Designing a minibinder against an Alcaligenaceae response regulator transcription factor

Target sequence: MQKTPVLLVSRDSALRQHWLGIENEVYEIDQAQSIIQARQWAEKHPNGLMLIDIALVDFSGTYWQQLLAHPTVHSLVGSLSPSDPEGQEMLVAGAKAYFHAYSPTSVIDTMLQQVHGGNIWVGQSLLSRLLSQVSAKLSEAAPEPATAWQQGLTPREIEVAQRAALGHPNALIAVDLGITERTVRAHLSAVFEKLGVADRLMLALKVHGVG

Starting binder, 63 residues: MKLTASERRELLGFRDAMLARRERQEPGSDHVVIERGERRIFRLMLRVLDEIRRADAARRRRR

The predicted pose of the binder on its target:
Amino acid sequence: MQKTPVLLVSRDSALRQHWLGIENEVYEIDQAQSIIQARQWAEKHPNGLMLIDIALVDFSGTYWQQLLAHPTVHSLVGSLSPSDPEGQEMLVAGAKAYFHAYSPTSVIDTMLQQVHGGNIWVGQSLLSRLLSQVSAKLSEAAPEPATAWQQGLTPREIEVAQRAALGHPNALIAVDLGITERTVRAHLSAVFEKLGVADRLMLALKVHGVG
Amino acid sequence: MKLTASERRELLGFRDAMLARRERQEPGSDHVVIERGERRIFRLMLRVLDEIRRADAARRRRR
């Protein structure tokens, strides 16, 4: 019975019209054209959802930070030119999603359902960036060289391990290196034994960070 | 920035889980959902990374 409050926040009427394509019986949709209007709306709609056009973010002020950090209203930030550094900044500020503003409305609807359920929507490239950065921090007390895991491996074992850590299947590794798939498996077995890892996931963790 | 041993273990576990989840995703998927039970650890990660950004300029000069 009760509909989910959703606010579309942008000065761009074409963008708000695109976002209205999410309209269905689940949402009660309002519109705003400023961060100040969005803040006023948020005070009246605990647990509401906001699609915010990043063009409204005035980095010289603090109103947008307060809105993104709102304790009960969830912000999803859309950009016409998304980038991973911008997305990281929006997530740090409290956004629950960062997305291309003109994503298909079916994708935006799925994103709204996820965020309404308490989840956070993160692009794969951005997540990879975040995981790489935290891995580097967590390994500061370990050997500094990015190649420390290579110690004790033969040159061929290193080549196989690097590709396996990127998720390449054995058949692709075999083609890349001009060897048989059976030989790739033999090299991986040796790599697993020498590094003390049980499988390819643990190998990837060793190669990309220090455990 | 200091992490407790418990926080370090949680962050490593979260990283491992995210890497495993990415490996199992359909080709062409362009996003990952951080589930409700993971929000706290995800926010800890974001806080750590924000502090690292602020500190990184000084650290780079010692090399």

Every structure and binding effect described here is a computational prediction, not a measurement.

Step 1. R8M/R53F is predicted to be unfavorable for binding. In the binder's first helix, R8 lies against target L138 and hydrogen-bonds to its backbone. Methionine keeps the nonpolar contact but cannot donate that bond, a plausible cost. Binder position 53 has no steady partner either way, and the pose shifts. The starting design remains the current lead.

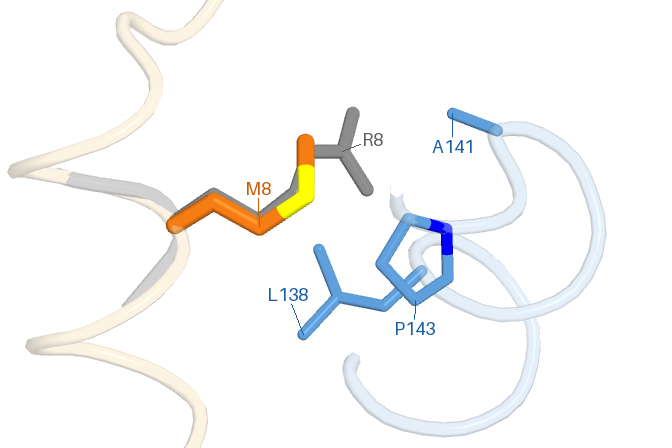
R8M near target L138, A141 and P143, with the old side chain gray, the new one orange and the target's residues blue. Each close-up shows one of several predicted models, with close polar atoms joined by dashes; only those that persist from model to model count as bonds in the text.

Step 2. The computed change in binding for D16W/D30L is essentially none. The binder shifts, and W16 reaches target G167, R200 and L201, where D16 had no steady contact. The new interactions bring no net benefit. Binder loop position 30 keeps its bond to target Q124, which runs backbone to backbone and needs no particular side chain. The lead is unchanged.

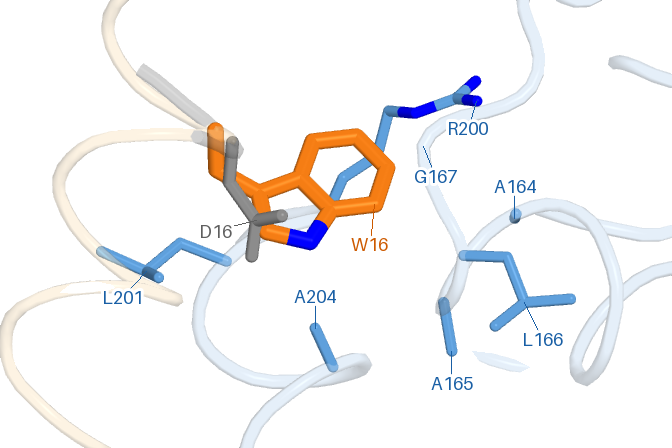
D16W near target G167, R200 and L201.

Step 3. The model estimates that M1L/M45D greatly diminishes binding, and the variant cannot be placed reliably on the target. Binder M1 only grazed target K137, whereas M45, in the second helix, covered target L130 and V134. Putting a charged aspartate against those hydrophobic side chains is the likelier cause. Neither mutation is kept.

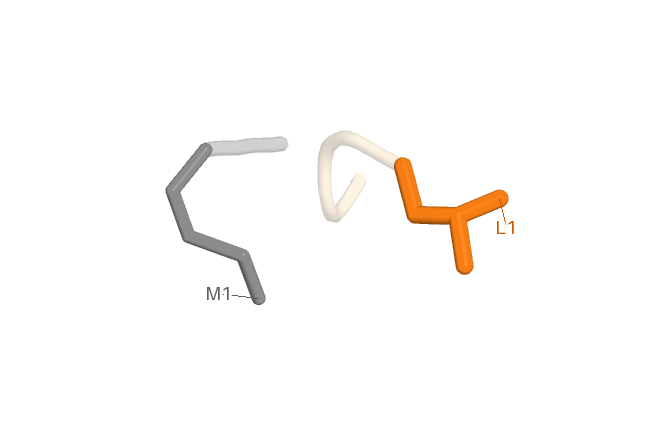
M1L, with the variant overlaid on the earlier pose and no target residue near enough to draw.

Step 4. For L11Q/D16E/D30T/V48H, predicted target engagement is reduced relative to the current lead. Binder L11 rests on target L138, while the polar Q11 only brushes it and target V134, which may explain the decline. H48 loses the faint contact that V48 made with target K137. E16 has no steady partner, and T30 preserves the backbone bond to target Q124. The lead stands.

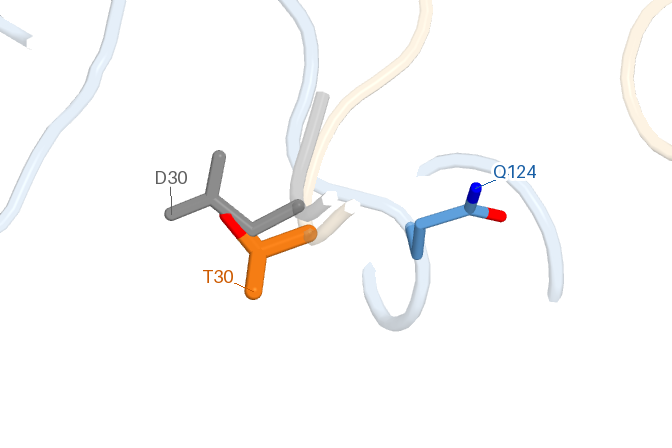
D30T beside target Q124.

Step 5. Against the target, the R39N/I52V variant is expected to perform on par with the current lead. Binder R39 hydrogen-bonds to the backbone of target G118 and leans on target I120; the shorter asparagine hardly reaches them. V52 meets target K137 as I52 did. The arginine's contacts appear dispensable here, but the variant is not adopted.

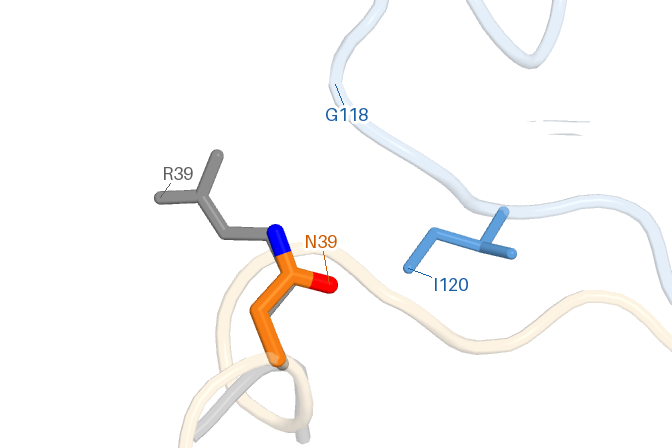
R39N near target G118 and I120.

Step 6. L11F/M18G/R22H/R36Y is predicted to be strongly unfavorable for binding. Binder F11 adds contact with target V134, but G18 gives up the methionine's cover of target L127 and L131. Glycine also tends to destabilize helices, making it a leading suspect. H22 hydrogen-bonds to target Q124 in place of S128, and Y36 loses the arginine's bond to the backbone of target G117. None is retained.

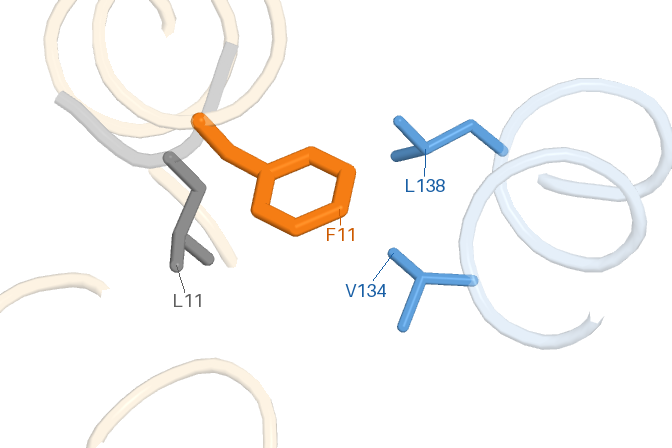
L11F beside target V134 and L138.

Step 7. The computed change in binding for L19I/V33I is an increase. Position 33 lies in the binder's short strand, which pairs with the target strand around I120 to V122. Valine touches target Q114 and N119; isoleucine, also well suited to strands but one carbon larger, reaches target W121 too. This may drive the gain, though binder V48 also settles against target K137. I19 meets target L205 just as L19 did. Both mutations enter the current lead.

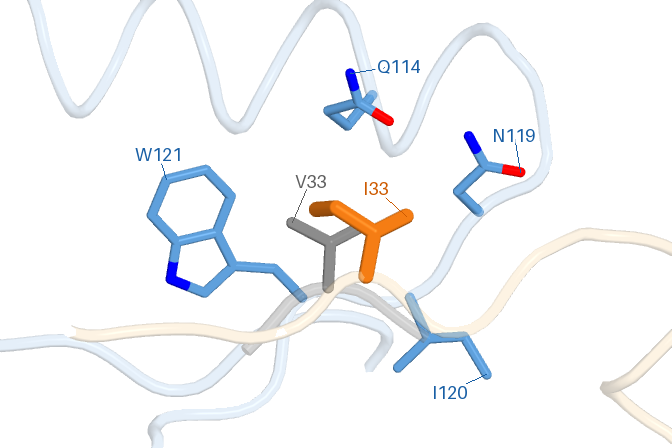
V33I among target Q114, N119, I120 and W121.

Step 8. The model estimates that I33V/R39D/D50F/R53A sharply diminishes binding. Binder V33 gives up target W121, and D39 loses the bond to target G118. F50 touches target V92 as D50 did, while A53 drops a marginal contact with target E89. Binder R43 also loses a hydrogen bond to the backbone of target V92 and sits near the like-charged target K96. Several losses probably add up, and the lead is retained.

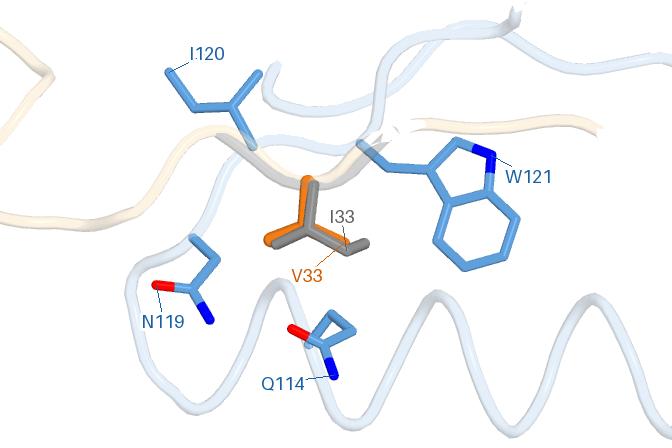
I33V near target Q114, N119 and W121.

Step 9. For H31Q/V32A/L46I/L49F, predicted target engagement falls far below that of the current lead. Binder A32 keeps its backbone pairing with target V122 but no longer reaches target L127, and F49 trades target V134 for Q88. I46 keeps the leucine's partners, while Q31 adds hydrogen bonds to target W121 and Q124. Those bonds apparently cannot offset the poorer hydrophobic fit. The variant is dropped.

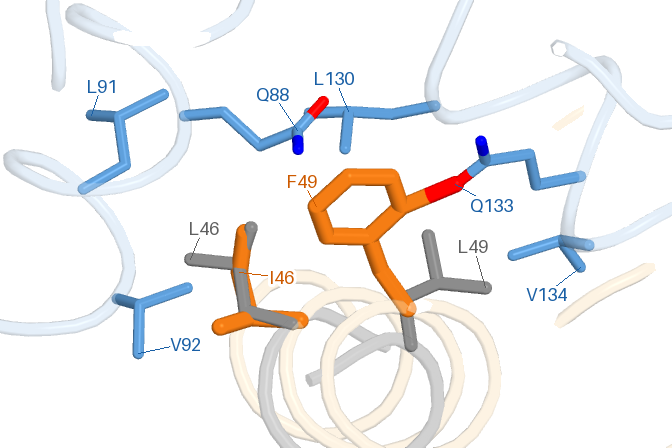
L49F and L46I near target Q88, L91, V92, L130, Q133 and V134.

Step 10. Against the target, the L3Y/V32I/I33W/L46Y variant is expected to perform far worse than the current lead. Binder W33 loses target Q114 and W121, and Y46 loses target L91 and L130. Binder R39, F42 and R43 shed contacts as well, suggesting that the large rings disturb the fit around them. Y3 lies more fully against target L138, and I32 behaves like valine. Nothing carries forward.

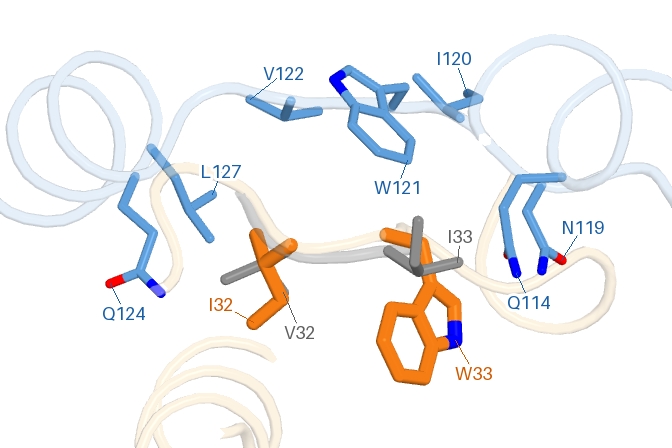
V32I and I33W near target Q114, N119, W121, V122 and L127.

Step 11. R21Y/I33V is predicted to be unfavorable for binding. Binder position 21 has no steady target contact as arginine or tyrosine, while V33 again falls short of target W121. Binder Q25 and V48 also lose touch with target Q124 and K137, respectively. The result supports a preference for isoleucine over valine at 33, although R21Y could act indirectly. The lead keeps I33.

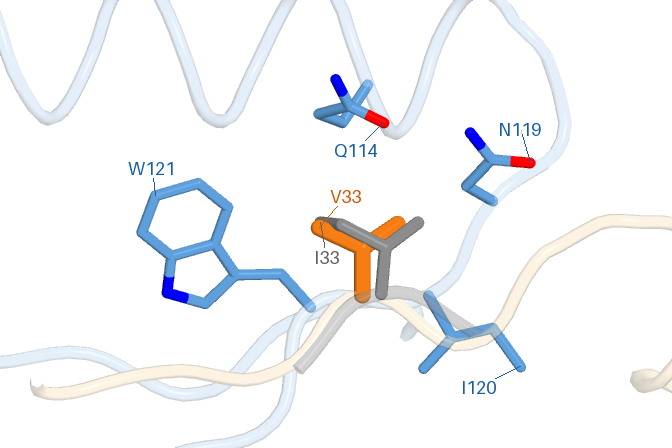
I33V beside target Q114, N119, I120 and W121.

Step 12. The computed change in binding for S29L/I33L is negligible. Binder L33 loses target N119 but holds target Q114 and W121, consistent with the idea that reaching the tryptophan matters. In the binder's loop, L29 forms a backbone hydrogen bond to target Q124, while Q25 loses its own bond to that residue. The lead stays as it is.

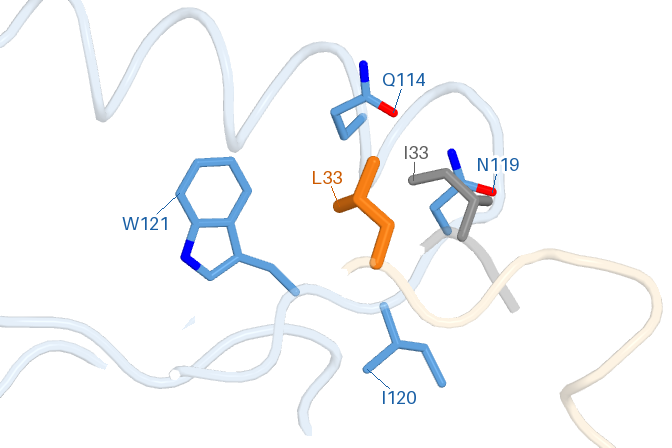
I33L near target Q114, N119 and W121.

Step 13. The model estimates that H31S/F42V/M45L/L46A greatly diminishes binding. Binder S31 still touches target W121, but the second helix loses much of its hydrophobic contact. V42, L45 and A46 all fail to reach target L130; V42 also loses target V122, and A46 loses target L91. Leaving this patch underfilled is the probable cause. The mutations are discarded.

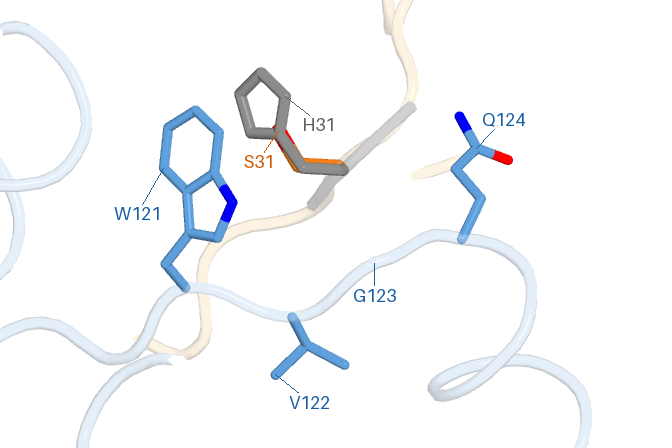
H31S beside target W121, V122, G123 and Q124.

Step 14. For G13R/R22M/S29P/D50E, predicted target engagement improves relative to the current lead. In the lead's model, binder R22 forms a salt bridge with target D199 and touches target L201. M22 instead rests on target Q124, and binder M18 gains target L127. R13 has no steady partner, P29 only grazes target Q124, and E50 stays on target V92. The contacts do not clearly explain the gain; replacing glycine may steady the helix, and proline may stiffen the loop. All four mutations join the current lead.

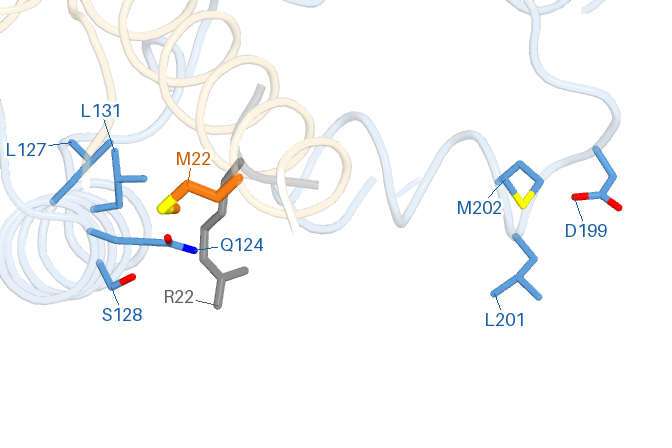
R22M near target Q124, L127, D199 and L201.

Step 15. Against the target, the L11T/L46Y variant is expected to perform far worse than the current lead. Binder L11 makes only light contact with target V134 and L138 in this lead, and threonine loses L138. Y46 touches target L91 and V92 but, as in step 10, misses L130. A bulky ring with a polar tip probably suits this hydrophobic site poorly, though T11 may contribute. The lead is kept.

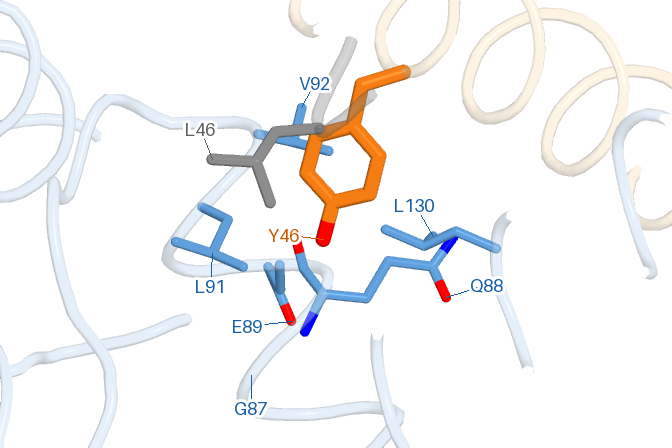
L46Y near target L91, V92 and L130.

Step 16. I19R/H31Y is predicted to be neutral for binding. Binder I19 now only skims target L131, and arginine adds similarly faint contacts with target S132 and S135. Y31 lies against target W121 as histidine did. Binder F14 and V32 gain contacts while L46 slips off target L130, so that loss alone need not be costly. Neither mutation is adopted.

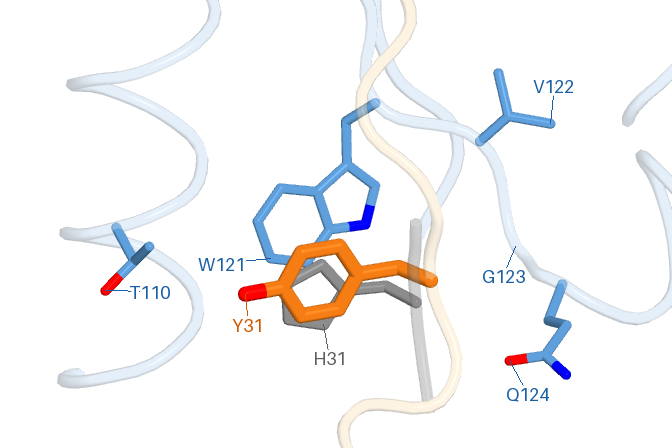
H31Y near target T110, W121 and Q124.

The best design is the lead from step 14, carrying G13R/L19I/R22M/S29P/V33I/D50E. Its modelled interface is confident, and it is predicted to bind better than the starting design.

Final sequence: MKLTASERRELLRFRDAMIARMERQEPGPDHVIIERGERRIFRLMLRVLEEIRRADAARRRRR

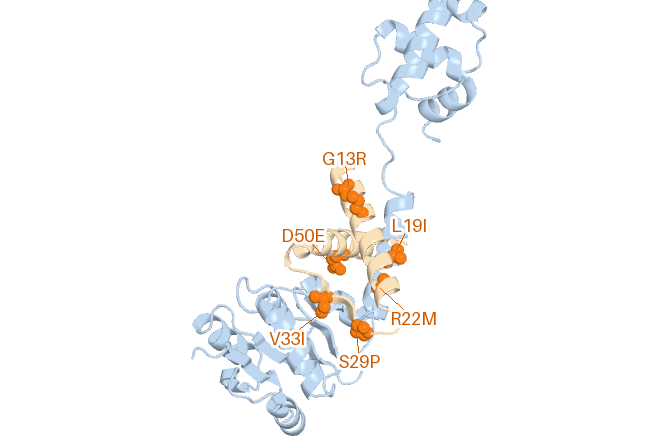
The whole final complex, with the target pale blue, the binder pale orange and the side chains that differ from the start as orange spheres.

For this target, the predictions favor a paired strand flanked by well-fitted hydrophobic side chains. Binder positions 30, 32 and 34 form backbone bonds with target Q124, V122 and I120. Position 32 appears to need enough side chain to reach target L127, and 33 does best as isoleucine or leucine, reaching target W121. Binder positions 30 and 31 tolerate some variety.

In the binder's second helix, the favored residues are F42, M45, L46 and L49, which cover target L91, V92, I120, V122, L130 and V134. In the first, M18 covers target L127 and L131, and leucines 11 and 12 lie near target L138. Binder arginines 8, 15, 36 and 43 add hydrogen bonds, mostly to the target's backbone.

Because mutations always came in groups, these assignments are inferences. The predictions argue against charge at binder position 45, glycine at 18, polar residues at 11, large rings at 33 or 46, and smaller side chains across the hydrophobic patch.